Substitutions in a nanobody against endoribonuclease YbeY

The starting design is a 116-residue nanobody, modelled with its three CDR loops and part of its framework resting against helices and loops of endoribonuclease YbeY from Sphingomonadaceae. All structures and outcomes here are model predictions, untested by experiment.

Target sequence: MIDVAVTIDPCWEGEGDWQTSLTKAVEATLDASPFRFWLTLPATAEVAIQLTDDREVQLLNATWRGKDRPTNVLSFPQLEREEVMNGAPMPLVETLFGDIVLAWETCAREASEKSVSIRAHAIHLVVHGTLHLLGYDHQTEQDAEAMEGLEKQVMESLGFADPYTLEGAN

Starting design: QVQLQESGGGLVQAGGSLRLSCVASGRIGSILTSVWFRQAPGKERKFVAAIHRGEILYAESVKGRFTISRDNAKNTVHLQMNSLKPEDTAVYYCHSSFGGSREGYWGKGTQVTVSS

Computed backbone of the complex, before any changes:
Amino acid sequence: MIDVAVTIDPCWEGEGDWQTSLTKAVEATLDASPFRFWLTLPATAEVAIQLTDDREVQLLNATWRGKDRPTNVLSFPQLEREEVMNGAPMPLVETLFGDIVLAWETCAREASEKSVSIRAHAIHLVVHGTLHLLGYDHQTEQDAEAMEGLEKQVMESLGFADPYTLEGAN
Amino acid sequence: QVQLQESGGGLVQAGGSLRLSCVASGRIGSILTSVWFRQAPGKERKFVAAIHRGEILYAESVKGRFTISRDNAKNTVHLQMNSLKPEDTAVYYCHSSFGGSREGYWGKGTQVTVSS
């Protein structure tokens, strides 16, 4: 089972229901990966999502990454990949995968630049952040291609366009 | 109804090899995701290897020694285990799920015993 805890700052509230949409995004990300067995386990995995602003993200980025600037999304894994793959002990142990934090102003600007809705962009960034919580990275070209391939698959399953290849379809 | 059956376990000397198979039956779609777990006596179940479509993951303790593969035509997942060590002694379980469903199924397990 997966439990998605969403905290929403006021700047995000005009964009509709986030709890349901982001829960579906996290579940679809697990479903597209070897980690889908979590969806059938009786134990619970938890993901915490904070929809906040550039100022909060900049503070977190400076504190935890040594980079005093905002970014669109931060992910804070609590587990190494193998720990995630070991699953939860049975019975009833909750396992926190980690936190995903989104910055409103940066996300809104990027969505406008890409001519996509803030909702589609935020959902993509949560899919991206969830893959990081599962231990995917993009430090090599091969890793980036694998991660982006999963993101495309997940976004399509949620009914959104491919976030990386927009061949003038906009 | 879907059933998984593991086979290929047994007793082997350290340094030897075994090939485990997990056959799915019950007239289902193709295997989408399969995971091998193992459980030593008195220990928690541990991840060994997973295959999902074309993505493969291994536990660090088995990388380079174990190979997971899938035969979709036979609805079978294999675990080739080489350079076996006594710490590989466990009951090995497969868990599989299939396209069009989020339900997962467990096999009953097969014993692997590696003697020194």
């Amino acid at each position: 089972m997966i439990d998605v805890a969403v905290t929403i700052d006021p700047c995000w509230e005009g964009e509709g229901d986030w709890q349901t949409s982001l829960t579906k995004a996290v579940e679809a990300t697990l479903d597209a990966s070897p980690f889908r067995f979590w969806l059938t386990l009786p134990a619970t995995a938890e993901v915490a999502i904070q929809l906040t602003d550039d100022r909060e993200v900049q503070l977190l980025n400076a504190t935890w990454r040594g980079k005093d600037r905002p970014t669109n999304v931060l992910s804070f894994p609590q587990l190494e990949r193998e720990e995630v793959m070991n699953g939860a002990p049975m019975p009833l142990v909750e396992t926190l995968f980690g936190d995903i934090v989104l910055a409103w102003e940066t996300c809104a600007r990027e969505a406008s630049e890409k001519s996509v809705s803030i909702r589609a962009h935020a959902i993509h960034l949560v899919v991206h952040g969830t893959l990081h919580l599962l231990g995917y990275d993009h430090q090599t070209e091969q890793d980036a291609e694998a991660m982006e391939g999963l993101e495309k698959q997940v976004m399509e399953s949620l009914g959104f366009a491919d976030p990386y290849t927009l061949e003038g379809a906009n | 109804q879907v059933q998984l059956q593991e086979s290929g376990g047994g007793l082997v000397q350290a340094g030897g090899s075994l090939r485990l198979s997990c056959v799915a039956s019950g007239r289902i779609g193709s295997i989408l995701t399969s995971v091998w777990f193992r459980q030593a006596p008195g220990k928690e179940r541990k991840f060994v290897a997973a295959i999902h479509r074309g993505e493969i993951l291994y536990a660090e303790s088995v990388k380079g020694r174990f190979t997971i593969s899938r035969d979709n035509a036979k609805n079978t997942v294999h675990l080739q285990m080489n350079s076996l060590k006594p710490e590989d002694t466990a009951v090995y379980y497969c868990h599989s799920s299939f396209g069009g469903s989020r339900e997962g199924y467990w096999g009953k397990g097969t014993q692997v015993t590696v003697s020194s």

Numbering is sequential along each chain, not by an antibody scheme. In CDR1, Leu32 and Thr33 lie against target Arg36, and Val35 against target Phe37. In CDR2, His52, Glu55 and Leu57 gather around target Pro34. CDR3 hydrogen-bonds to target Arg36 and Thr40, and its Arg102 forms salt bridges with target Glu27 and Asp31. The framework meets target Phe37, Met85 and Asn86. Each mutant is compared with the parent sequence, the best design so far, and substituted residues always belong to the binder.

Q: Val35 touches target Phe37, while His52 lies along target Ala32, Ser33 and Pro34, hydrogen-bonding to the Ala32 backbone. What do V35W and H52R do?

A: The mutant is inferior by the score and is set aside. It adopts a different pose, with Trp35 against target Glu56, Leu59 and Leu60 and hydrogen-bonded to target Thr63. Arg52 meets target Trp64 and Phe76 and pairs with target Asp99. The larger side chains may not fit the original site.

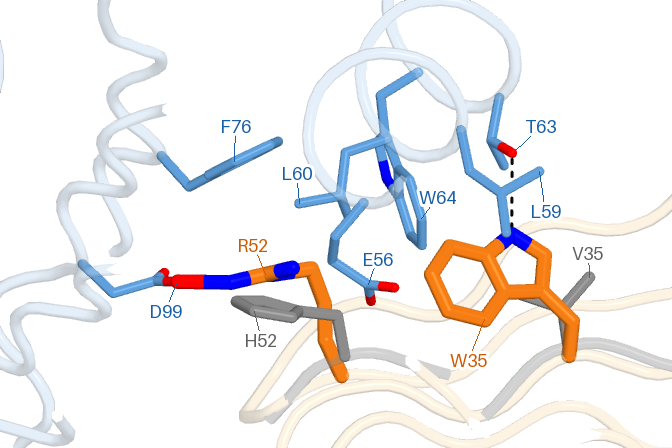
V35W and H52R near target Leu59, Thr63, Trp64 and Asp99, with the parent laid onto the new pose, old side chains gray, new ones orange and target residues blue. These views use one predicted model apiece and draw its polar contacts as dashes; the discussion ignores those that don't recur across predictions.

Q: Leu57 rests on target Pro34, Phe35 and Met85, and Ser101 makes a backbone hydrogen bond with target Arg36. How do L57M and S101E fare?

A: The pair is predicted to be very damaging and is dropped. No reliable pose emerges, so new contacts cannot explain the result. Flexible methionine might fill this nonpolar patch less snugly than leucine.

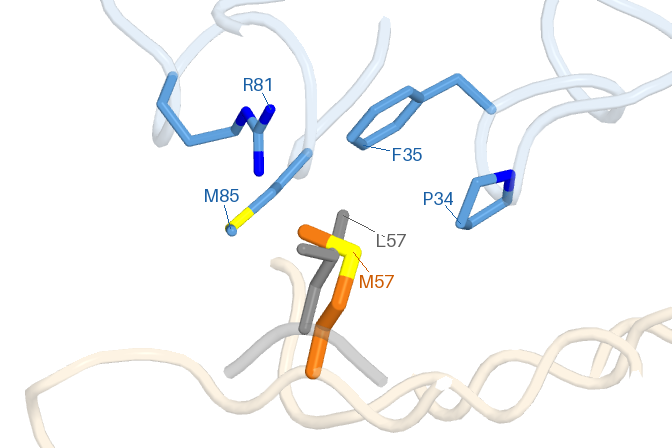
L57M beside target Pro34, Phe35, Arg81 and Met85.

Q: Val35 contacts target Phe37, and Ser97 hydrogen-bonds to target Arg36. What follows from V35K and S97W?

A: They are predicted to diminish binding sharply, and the parent sequence stays. The mutant cannot be placed with confidence. A charge beside an aromatic ring and a bulky group replacing a small polar one are both plausible liabilities.

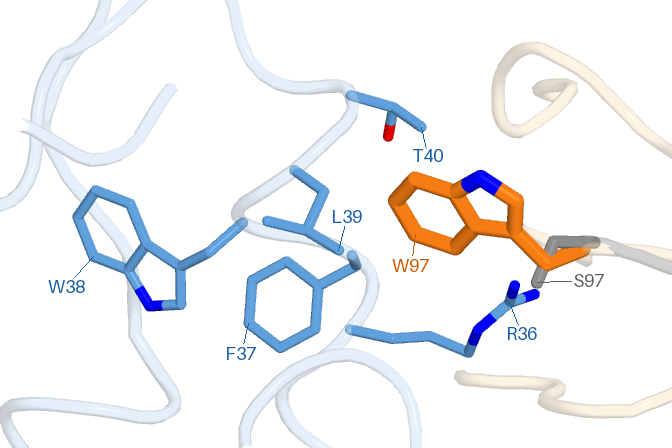
S97W laid onto the parent's pose, near target Arg36, Phe37 and Thr40.

Q: Thr33 leans on target Arg36, whereas Gly99 has no consistent contact. What about T33E and G99R?

A: This mutant is predicted to be advantageous and becomes the parent sequence. Glu33 lies against target Pro34, Arg36 and Phe37 and hydrogen-bonds to that phenylalanine's backbone, while Arg99 finds no lasting partner. Glutamate's longer reach may explain the gain, although neither substitution is tested alone.

Elsewhere, binder Phe37 leaves target Phe37 and joins binder Arg45 on target Pro89, and binder His52 gains a hydrogen bond to the target Asp31 backbone. Packing is lost between binder Phe47 and target Asn86, and between binder Glu55 and target Tyr136.

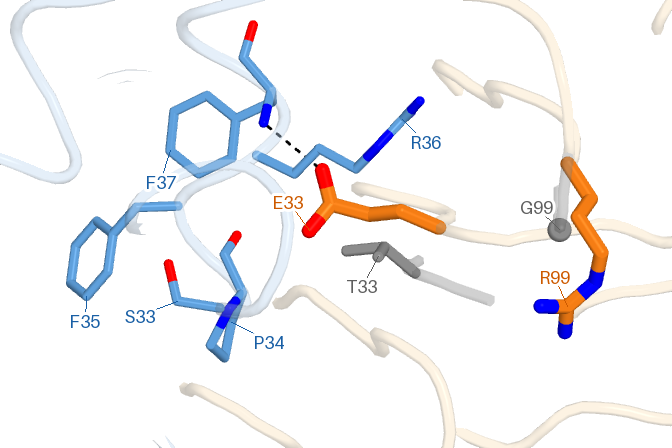
T33E and G99R, shown with target Pro34, Arg36 and Phe37.

Q: Glu33 now bonds to the target Phe37 backbone, and Glu55 touches target Pro34 and hydrogen-bonds to target Tyr136. What happens with E33Y and E55M?

A: The combination is predicted to be strongly deleterious and is not kept. Its placement is uncertain, but removing both carboxylates may sacrifice their hydrogen bonds.

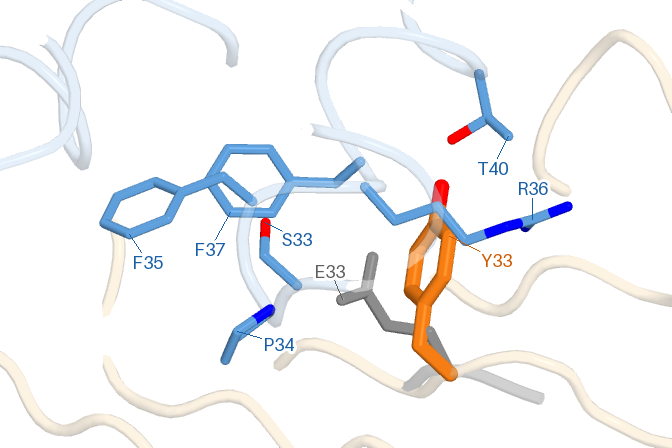
E33Y laid onto the parent's pose, near target Pro34, Arg36 and Phe37.

Q: Leu32 sits against target Arg36, and Arg102 forms a salt bridge with target Glu27. How does a mutant with L32G and R102K compare?

A: It is superior by the score, and both substitutions join the parent sequence. Gly32 has no regular contact, and Lys102 keeps the salt bridge. Binder Phe37 picks up target Leu41, while binder His52 loses target Pro34 and binder Glu55 loses its bond to target Tyr136. These contacts do not clearly explain the gain, though glycine might let CDR1 settle more comfortably.

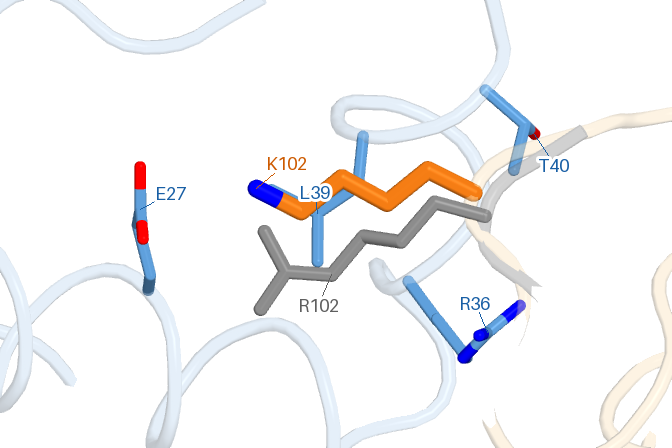
R102K with target Glu27, Arg36, Leu39 and Thr40.

Q: Ser97 hydrogen-bonds to target Arg36, which Gly100 only grazes. What do S97N and G100S bring?

A: A large loss of binding is predicted, so neither is retained. No dependable pose results. Space around the arginine may be too tight for even modestly larger residues.

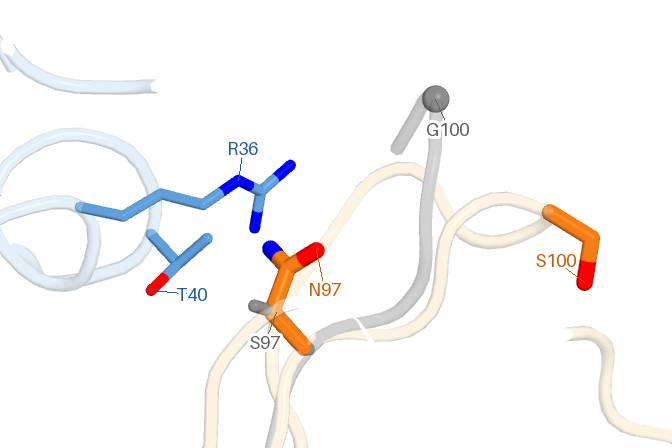
S97N and G100S laid onto the parent's pose, near target Arg36 and Thr40.

Q: Leu57 nestles among target Pro34, Phe35, Arg81 and Met85, and Ser97 bonds to target Arg36. What is the effect of L57F and S97D?

A: The mutant is far inferior by the score and is discarded, its pose unresolved. Aspartate could in principle pair with arginine, but its geometry may be unsuitable, or phenylalanine may overfill the leucine's site.

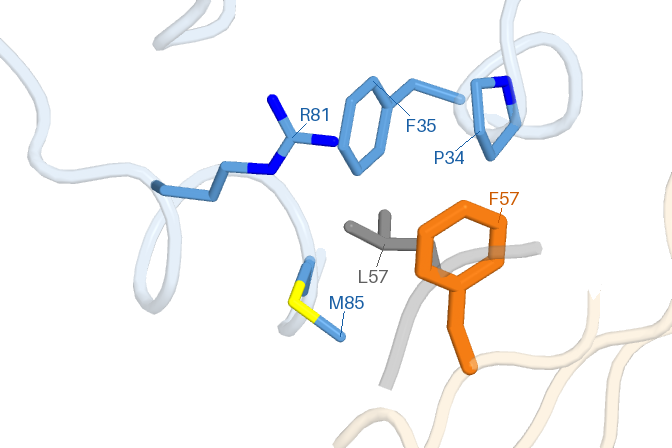
L57F among target Pro34, Phe35, Arg81 and Met85.

Q: Val35 meets target Phe37, and Ala59 brushes target Glu82 and Met85. How do V35W and A59V perform?

A: Together they are predicted to be severely damaging, and the parent sequence stands. No convincing complex forms in the model. Both mutants containing Trp35 lose the original pose, which suggests crowding without isolating it.

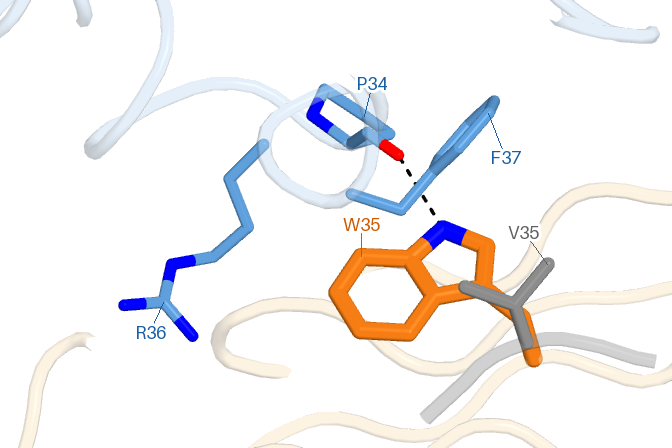
V35W beside target Pro34, Arg36 and Phe37.

Q: Glu33 bonds to the target Phe37 backbone, and Arg53 forms a salt bridge with target Asp31. What comes of E33Q and R53D?

A: They are predicted to diminish binding greatly and are left behind. Gln33 hydrogen-bonds to the backbone of target Pro34 and Phe37 and still touches target Arg36, but Asp53 has no stable partner. Binder Glu55 regains its bond to target Tyr136, and binder Phe37 loses target Leu41. Reversing the charge near target Asp31 is a likely cost, though neutralizing position 33 may also matter.

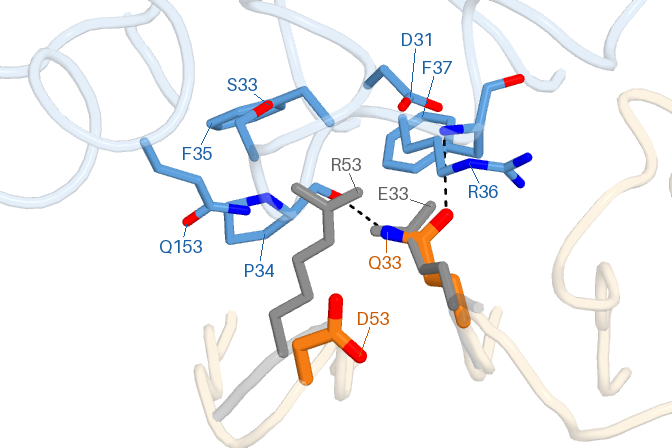
E33Q and R53D with target Asp31, Pro34, Arg36 and Phe37.

Q: Val35 lies on target Phe37, and Glu103 just reaches target Thr40. What do V35L and E103D do?

A: Though conservative, they are predicted to be highly deleterious and are rejected. Without a trustworthy pose the cause is unclear, but valine's compact shape may matter as much as its hydrophobicity.

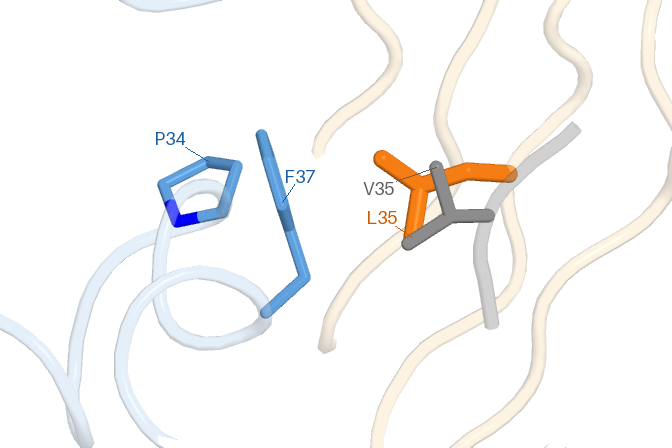
V35L next to target Pro34 and Phe37.

Q: Gly32 has no persistent contact, while His52 bonds to the target Asp31 backbone and touches target Ala32, Ser33 and Arg36. What about G32L and H52F?

A: By the score this mutant is far inferior, and it is dropped. Its pose is uncertain. Earlier designs accommodate Leu32, so one suspect is phenylalanine, whose ring cannot reproduce histidine's hydrogen bond.

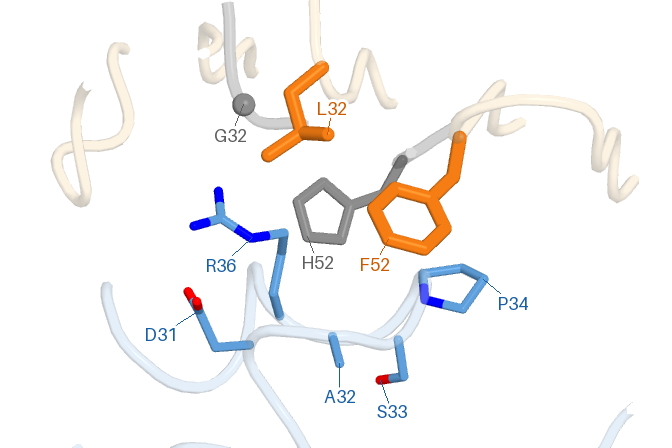
G32L and H52F with target Asp31, Ala32, Ser33 and Arg36.

Q: Ala50 skims target Pro34, and His95 hydrogen-bonds to target Thr40 and contacts target Leu41. How do A50W and H95S fare?

A: The predicted effect is very damaging, leaving the parent sequence unchanged. The model finds no clear placement. Tryptophan may crowd the target loop, and serine may be too short to replace histidine.

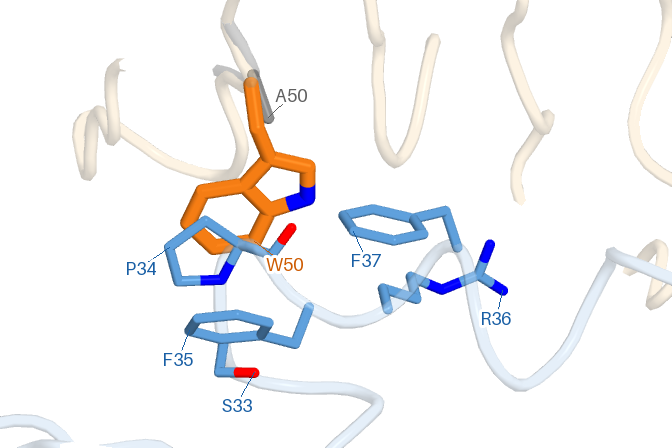
A50W laid onto the parent's pose, near target Ser33 through Phe37.

Q: Gly100 lightly contacts target Arg36, with which Ser101 makes a backbone hydrogen bond. What follows from G100D and S101G?

A: The pair is predicted to be roughly neutral and is not carried forward. Gly101 preserves the bond, which evidently needs no serine side chain. Asp100 finds no consistent partner, and the salt bridge from binder Lys102 to target Glu27 disappears, suggesting that it is dispensable here.

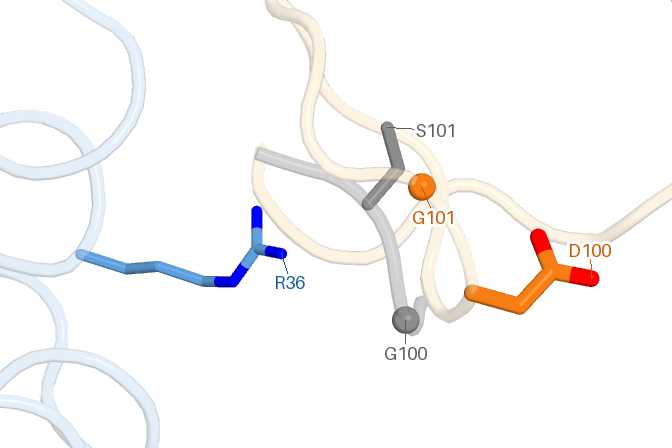
G100D and S101G near target Arg36.

Q: Glu33 lies along target Pro34, Arg36 and Phe37, and Ser101 has its backbone bond with target Arg36. What happens with E33M and S101Q?

A: Binding is predicted to diminish steeply, and the parent sequence is retained. There is no reliable pose to inspect, but methionine offers glutamate's length without its carboxylate, so the bond to the target Phe37 backbone is probably lost.

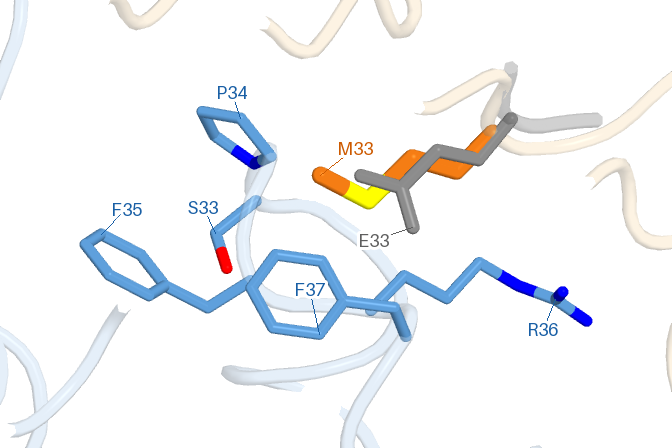
E33M laid onto the parent's pose, beside target Pro34, Arg36 and Phe37.

Q: His52 bonds to the backbone of target Asp31, and Arg53 pairs with its side chain. How do H52G and R53E compare?

A: They are predicted to be strongly deleterious and are not adopted. The pose is poorly defined. Glycine removes the histidine ring, and glutamate may repel target Asp31, consistent with the mutant containing R53D.

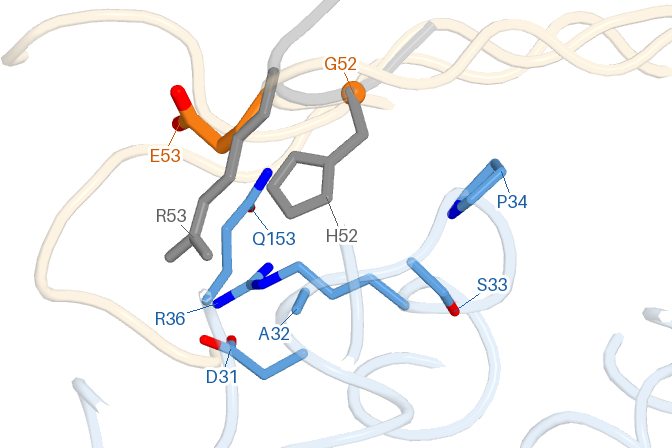
H52G and R53E laid onto the parent's pose, near target Asp31, Ala32, Ser33 and Arg36.

Q: Leu57 contacts target Pro34, Phe35, Arg81 and Met85, and Tyr58 grazes target Glu82 and Met85. What do L57R and Y58M bring?

A: The result is far inferior by the score, lacks a credible pose and is set aside. Arginine would put a positive charge in a largely nonpolar patch beside target Arg81, probably a poor match.

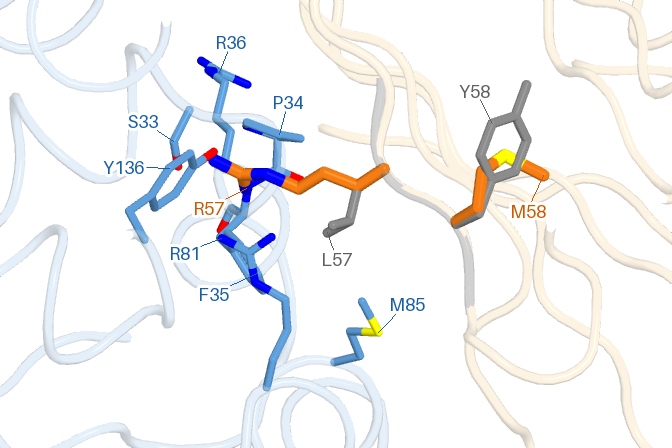
L57R and Y58M laid onto the parent's pose, near target Pro34, Phe35, Arg81 and Met85.

Q: Ser97 hydrogen-bonds to target Arg36, and Gly104 has only marginal contact with target Thr40. What is the effect of S97T and G104N?

A: They are predicted to be very damaging, so the parent sequence remains. The mutant has no well-defined placement. Threonine keeps a hydroxyl, but its methyl group may not fit, or the loop may need glycine at 104.

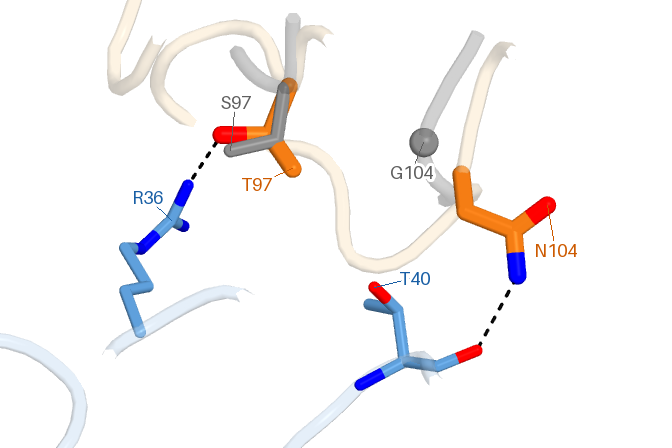
S97T and G104N with target Arg36 and Thr40.

The best design overall carries L32G, T33E, G99R and R102K. It is far superior to the start by the score, and its interface is predicted with moderate confidence.

Final design: QVQLQESGGGLVQAGGSLRLSCVASGRIGSIGESVWFRQAPGKERKFVAAIHRGEILYAESVKGRFTISRDNAKNTVHLQMNSLKPEDTAVYYCHSSFRGSKEGYWGKGTQVTVSS

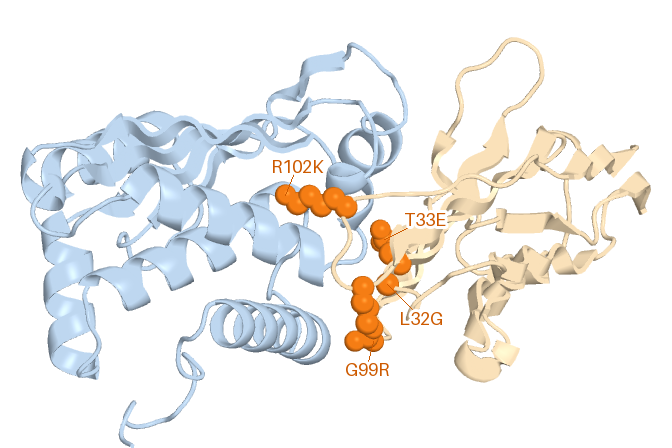
The whole final complex, with the target pale blue, the binder pale orange and side chains that differ from the start as orange spheres.

The predictions favor a binder that closely follows the target from Asp31 to Leu41. Polar residues supply the hydrogen bonds: glutamate at 33 to the target Phe37 backbone, histidine at 52 to the target Asp31 backbone, histidine at 95 to target Thr40, and a small serine at 97 and the backbone at 101 to target Arg36. A positive side chain at 53 complements target Asp31. For nonpolar contact, they favor compact valine at 35 against target Phe37 and leucine at 57 among target Pro34, Phe35 and Met85. The binder's aromatic Phe37, Phe47 and Trp106, never varied, together cover target Phe37, Leu41, Met85 and Pro89.

Binder positions 32 and 99 to 102 appear to offer the most freedom. The predictions disfavor extra bulk at 35, 50 and 97, replacing leucine at 57, acidic residues at 53, and removing the hydrogen-bonding groups at 33, 52 and 95. Because every mutant changes two residues, each of these preferences remains an inference.